Interviewer: The target is WbbJ, a bacterial O-acetyl transferase of lipopolysaccharide biosynthesis: MNLGKRLTTGVGCRLDAFPSEPKIVLHVGNDVQINDYVHIAAIESITIKDRVLIASKVFITDHNHGSYGANHIHTSPLVPPLERALSSSAVIVEEDVWIGEFVSILPGVTIGKGSIVGTMSVVTKDIPPFSIALGSPAKVIKQFDFEKNEWVRV

The starting design is a 75-residue minibinder: DLDSNPYGYRLELNGVTFDDIEELAPIALSGDPKESVKYLEKFSDEVLNKIKLTMRGKTKTLKEIADEIAADDDN

How does it sit?

Designer: All structures and binding outcomes here are computer predictions, not measurements. The binder's first strand pairs with the target strand from C13 to A17, and the loop after it follows the target's N-terminal loop. Backbone hydrogen bonds align the chains, with side-chain packing and salt bridges alongside.

Interviewer: The first trial makes the binder mutations L13F and P26K. What happens?

Designer: L13, on the strand, packs against target T9 and L15 and shares a backbone bond with C13. P26, in the first helix, touches target I24. The pair is expected to hurt. F13 reaches target L3, but binder F18 and L24 lose their packing there, and K26 finds no steady partner. The ring may displace its neighbours, or the proline may be missed.

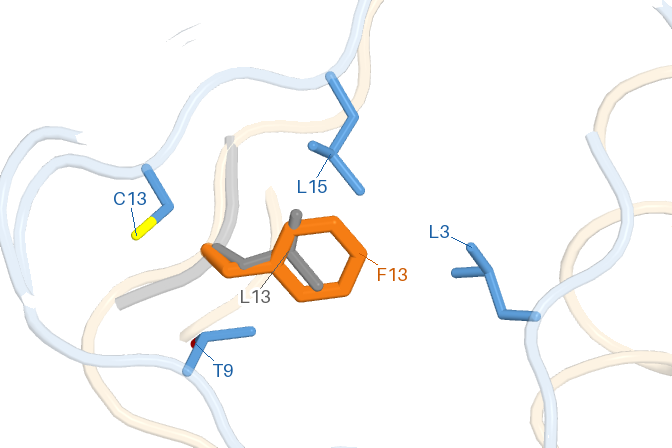
L13F near target L3, T9, C13 and L15, with the old side chain gray, the new one orange and the target blue. In every panel, a dashed line is a polar contact in that particular model; only those that persist from model to model count as bonds in the text.

Interviewer: What about L13F with F18S?

Designer: The binder's loop residue F18 lies against target L3 and L7, with a backbone bond to L7. This combination is also expected to hurt. F13 again reaches L3, but S18 only grazes target T8. Serine probably cannot cover that hydrophobic patch.

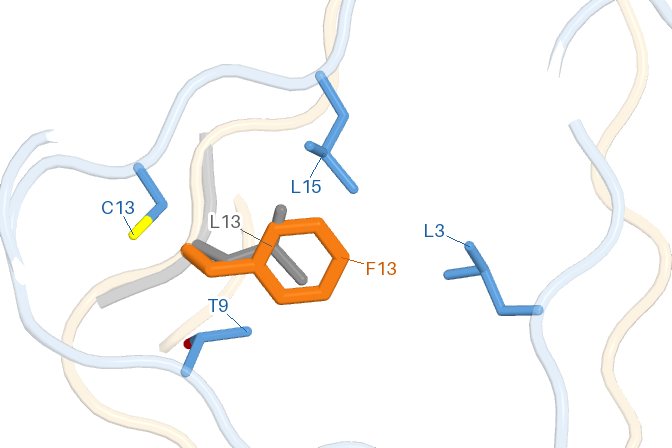
L13F with target L3, T9, C13 and L15.

Interviewer: And D20L with L24T?

Designer: Both are loop positions. D20 forms a salt bridge with target R6, while L24 packs on target L3 and bonds to its backbone. Little change is expected. L20 loses steady contact and T24 hydrogen-bonds to target K5. Binder I27 and L29 gain backbone bonds to target L3 and M1, which may compensate.

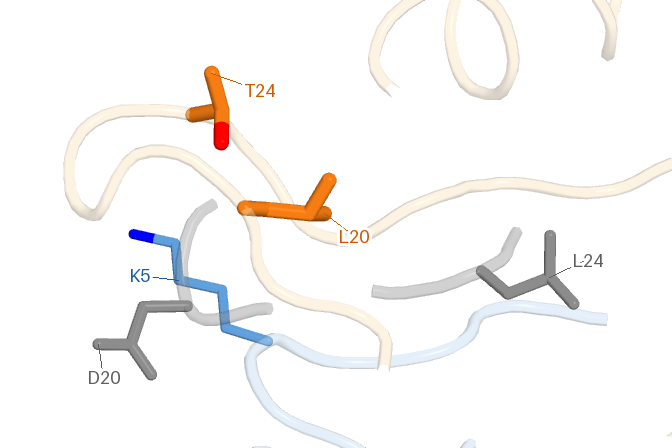
L24T and D20L near target K5, with the old binder laid onto the new pose.

Interviewer: What do G15R and T17S do?

Designer: Just past the strand, G15 shares a backbone bond with target G10, and T17 rests on target T8. Predicted binding stays about level. R15 keeps the bond and adds packing on target G10 and V11, while S17 makes only light contact. A small gain and loss may cancel.

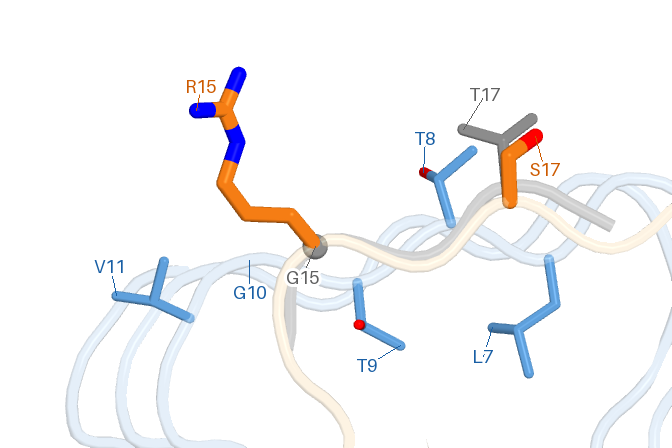
G15R and T17S beside target L7, T8, T9, G10 and V11.

Interviewer: Suppose L13Y comes with F18M.

Designer: The working design is still the start, with L13 against target T9 and L15, and F18 against target L3 and L7. These mutations are expected to hurt badly. No reliable pose emerges, so contacts cannot explain the result.

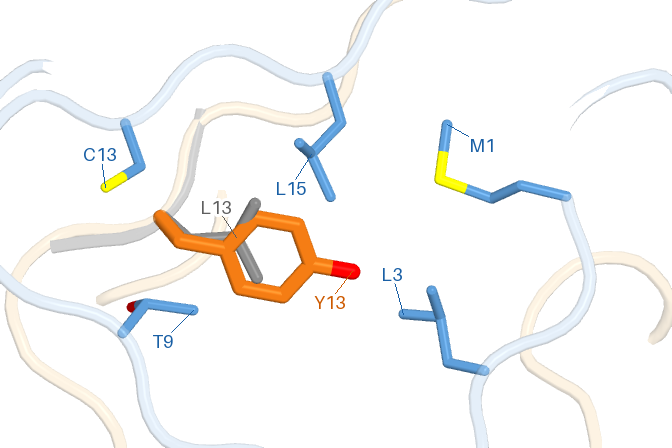
L13Y with target M1, L3, T9, C13 and L15.

Interviewer: How about L13F with D73L?

Designer: L13 has those same contacts, and D73, in the fourth helix, has no steady ones. Together they are expected to help, and both enter the working design. F13 packs on target L3, T9, C13 and L15 and adds a backbone bond to G12. Binder E23 gains a salt bridge to target K5, while L73 stays off the interface. Since L13F also appears in losing pairs, the ring alone cannot take the credit.

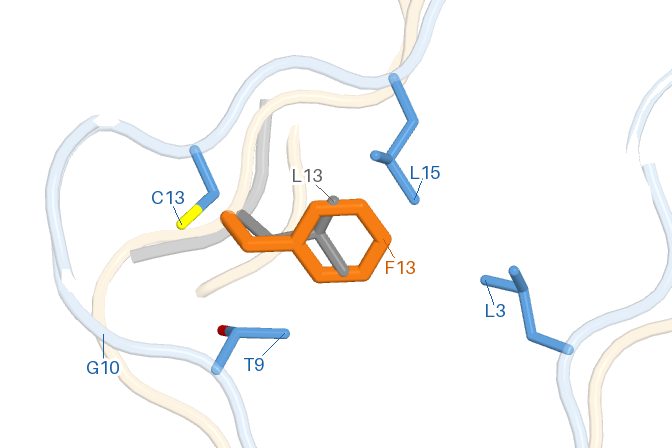
L13F among target L3, T9, G10, C13 and L15.

Interviewer: From there, what about R10E and E22W?

Designer: R10, on the strand, forms a salt bridge with target D16 but sits near the like-charged target R14. Loop residue E22 brushes target G4, K5 and R6. The pair is expected to hurt considerably. E10 bridges to R14 but now faces a like charge in D16. W22 packs on target M1 and L3, while binder F18 and D19 lose contacts with R6. Either the charge reversal or a disturbed loop could be responsible.

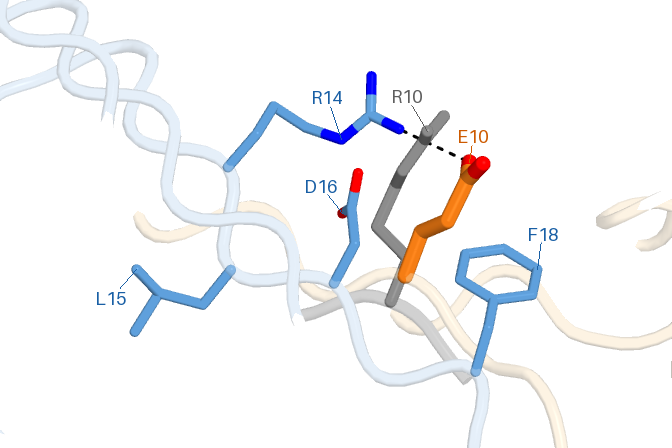
R10E beside target R14, L15, D16 and F18.

Interviewer: And F18S with I21V?

Designer: Binder F18 now packs on target R6 and L7, while I21, in the same loop, has no steady contact. A large loss of binding is predicted. S18 gives up the packing and the backbone bond to L7, and binder D19 loses its bond to R6. V21 reaches L7, apparently without making up for the ring.

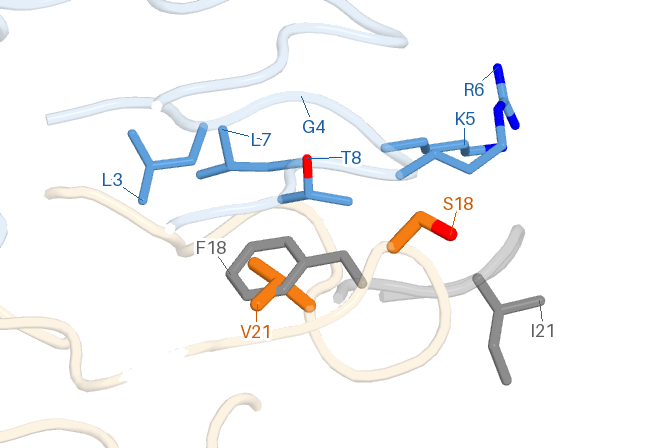
F18S and I21V along target L3, G4, K5, R6, L7 and T8.

Interviewer: What happens with L11S and A25E?

Designer: L11, on the strand, packs against target M1 and pairs with the backbone of target L15. Loop residue A25 skims target M1 and N2. They are expected to hurt substantially. S11 adds hydrogen bonds to target L15 and D16 but loses M1, which E25 hardly touches. Polar bonds seem a poor substitute for hydrophobic packing here.

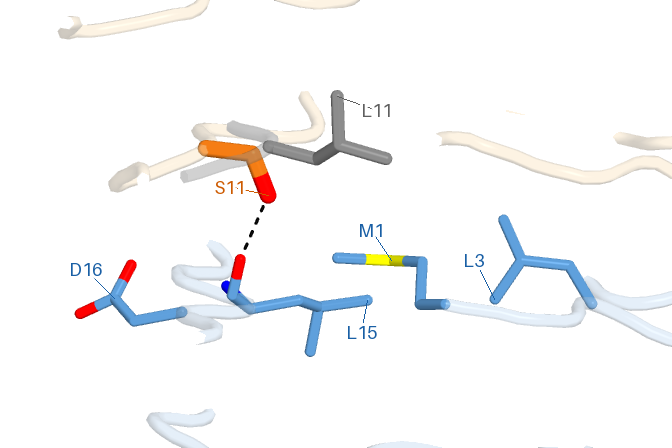
L11S near target M1, L3, L15 and D16.

Interviewer: What about F18M and D20V?

Designer: Both residues meet target R6, F18 by packing and D20 through its salt bridge. F18 also covers target L7. This trial is expected to hurt. M18 makes backbone bonds to R6 and L7 without packing on them, and V20 trades the bridge for contacts with target L3 and G4. D20L was tolerated in its pair, which hints that the missing ring matters more.

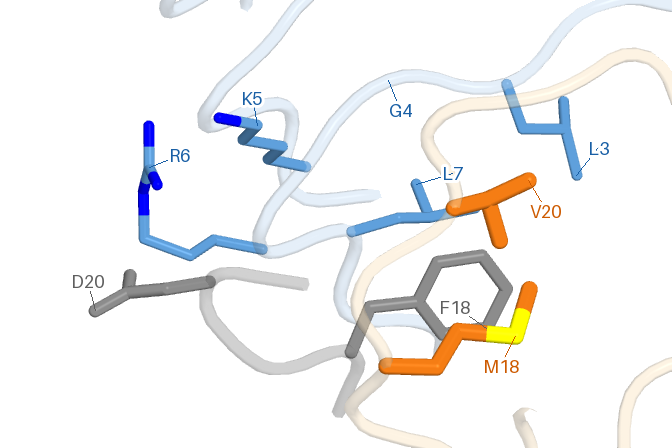
F18M and D20V with target L3, G4, K5, R6 and L7.

Interviewer: Now F13L, with I69L?

Designer: F13 touches target L3, T9, C13 and L15, whereas I69, in the fourth helix, has no steady contact. These are expected to help, and the working design takes both. L13 returns to its original contacts, binder N14 gains a hydrogen bond to the backbone of target G12, and L69 remains off the interface. The contacts do not clearly explain the gain. The design now differs from the start only by I69L and D73L, so an indirect effect of that helix is plausible.

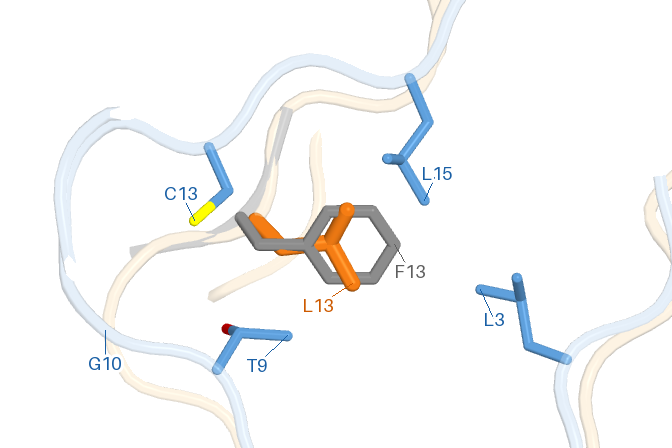
F13L among target L3, T9, G10, C13 and L15.

Interviewer: How do R10D and F18W fare?

Designer: R10 bridges to target D16, and binder F18 lies on target R6 and L7. The mutations are expected to hurt severely. D10, like E10, gains a bridge to target R14 while sitting near D16's negative charge. W18 packs on target L3 and L7, but binder D19 and D20 lose their bonds to R6. The larger ring may shift the loop, though the charge reversal could also be to blame.

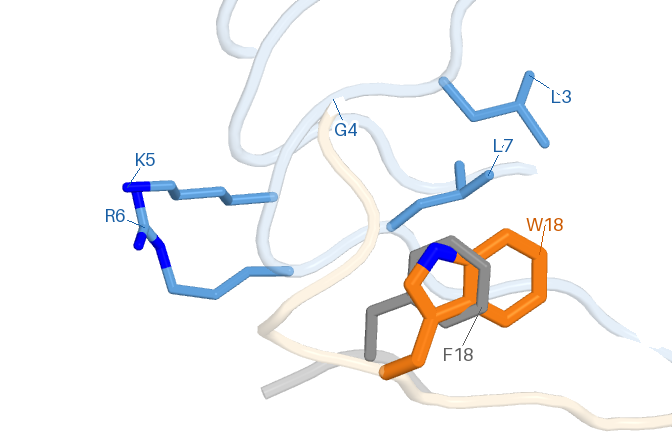
F18W along target L3, G4, K5, R6 and L7.

Interviewer: And L2I with N14D?

Designer: Both are in loops. L2 touches target F18, and N14 packs on target V11 and bonds to the backbone of G12. No real difference is expected. The replacements keep those contacts, probably because their sizes are so similar. The working design stays.

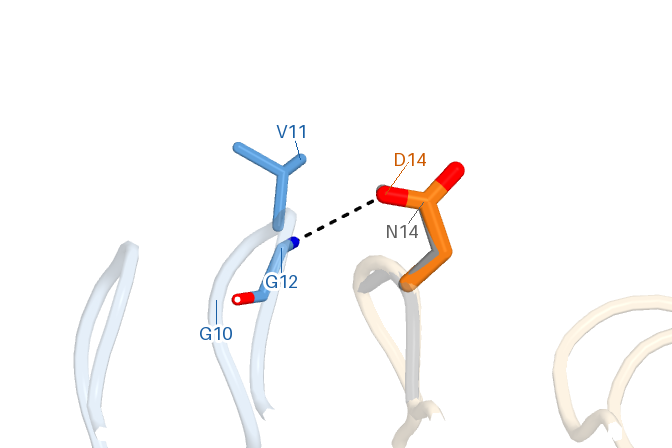
N14D beside target G10, V11 and G12.

Interviewer: What about L11V and L24I?

Designer: L11 packs on target M1, and L24 has its packing and backbone bond with target L3. These are expected to hurt a great deal. Both replacements still pack, but I24 loses the backbone bond, and binder F18 and D19 lose contacts with target R6. Branching next to the backbone may fit poorly, although threonine at 24 was tolerated when other backbone bonds formed.

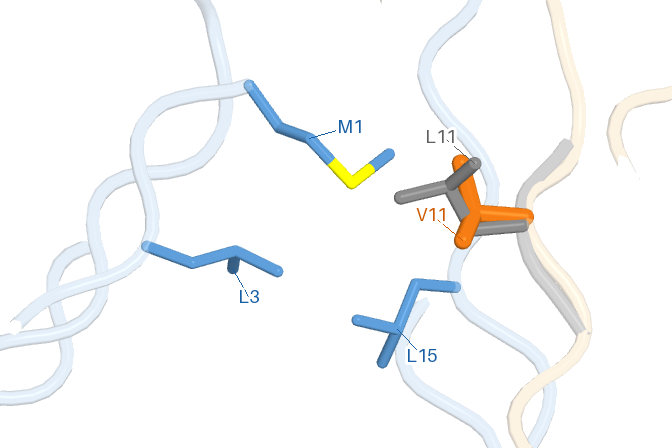
L11V near target M1, L3 and L15.

Interviewer: Take L13M with I27L.

Designer: L13 sits on target T9 and L15, and I27, in the first helix, grazes target I24. The prediction is essentially unchanged. M13 adds contact with target L3, and L27 packs on I24, but the extra hydrophobic contact seems to buy little. Neither is kept.

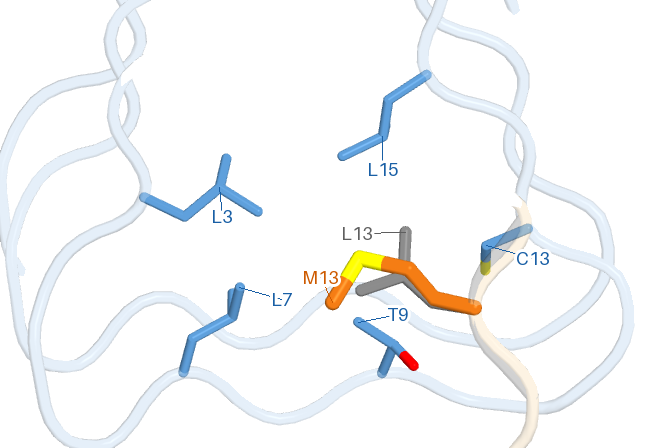
L13M with target L3, L7, T9, C13 and L15.

Interviewer: And L2A with A25T?

Designer: L2 rests on target F18, and A25 lightly touches target M1 and N2. They are expected neither to help nor to hurt, so the working design stands. A2 still reaches F18, and T25 hydrogen-bonds to N2. Both positions seem forgiving of these substitutions.

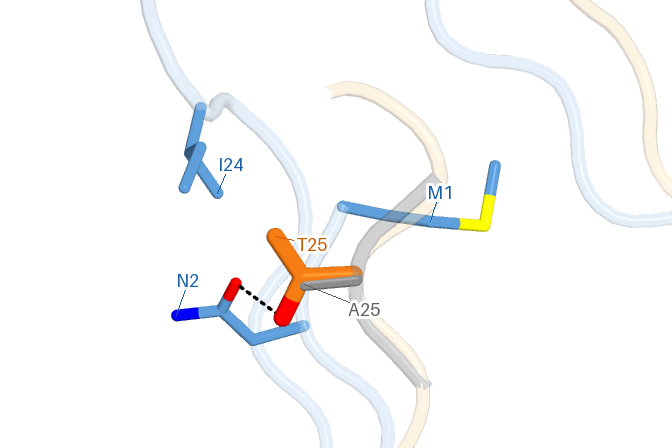
A25T near target M1, N2 and I24.

Interviewer: What do G8A and Y9F do?

Designer: G8, just before the strand, brushes target A17, F18 and P19. Y9 packs on target M1 and A17, hydrogen-bonds to M1's backbone and pairs with A17's. The two are expected to help, and both are carried forward. A8 packs on target F18, while F9 retains only the backbone pairing. Alanine may add a useful contact and stiffen the strand's entrance, but the two effects are not separated.

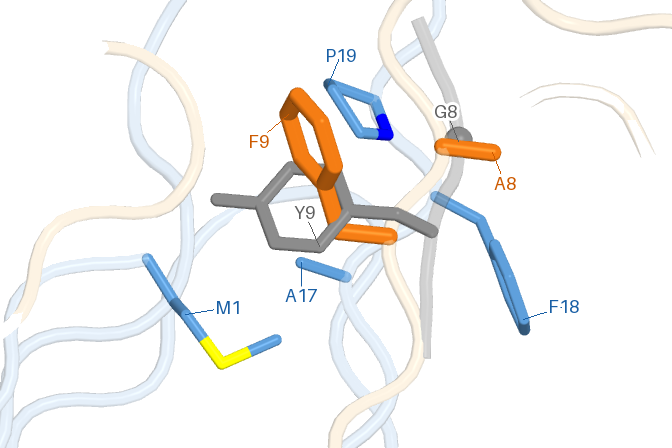
Y9F and G8A beside target M1, A17, F18 and P19.

Interviewer: Which design is best overall?

Designer: That one, carrying G8A, Y9F, I69L and D73L. It has a confident modelled interface and is predicted to bind far better than the start: DLDSNPYAFRLELNGVTFDDIEELAPIALSGDPKESVKYLEKFSDEVLNKIKLTMRGKTKTLKEIADELAADLDN

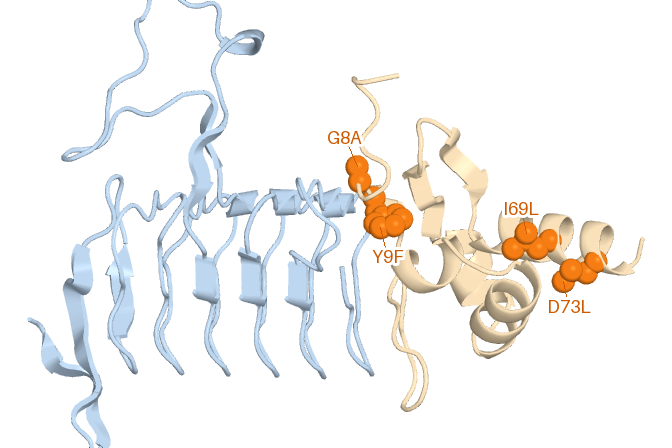
The final complex, with the target pale blue, the binder pale orange and side chains that differ from the start as orange spheres.

Interviewer: So what does this target want from a binder?

Designer: The predictions favor backbone pairing along the target's strand and N-terminal loop, held by well-fitted side chains. On the binder, that means leucine at 11 against target M1, leucine or a similar hydrophobic residue at 13 against T9 and L15, phenylalanine at 18 against R6 and L7, and leucine at 24 against L3. They favor arginine at 10 facing target D16, while the bridge from binder D20 to target R6 looks more dispensable. Binder A8 with F9, and leucines at 69 and 73, accompany the predicted gains.

They disfavor acids at 10, serine or valine at 11, and serine, methionine or tryptophan at 18. Each of those came with a second mutation, so the individual blame is inferred. Added contacts often fail to help, especially when the binder's loop loses its hold on target R6 and L7.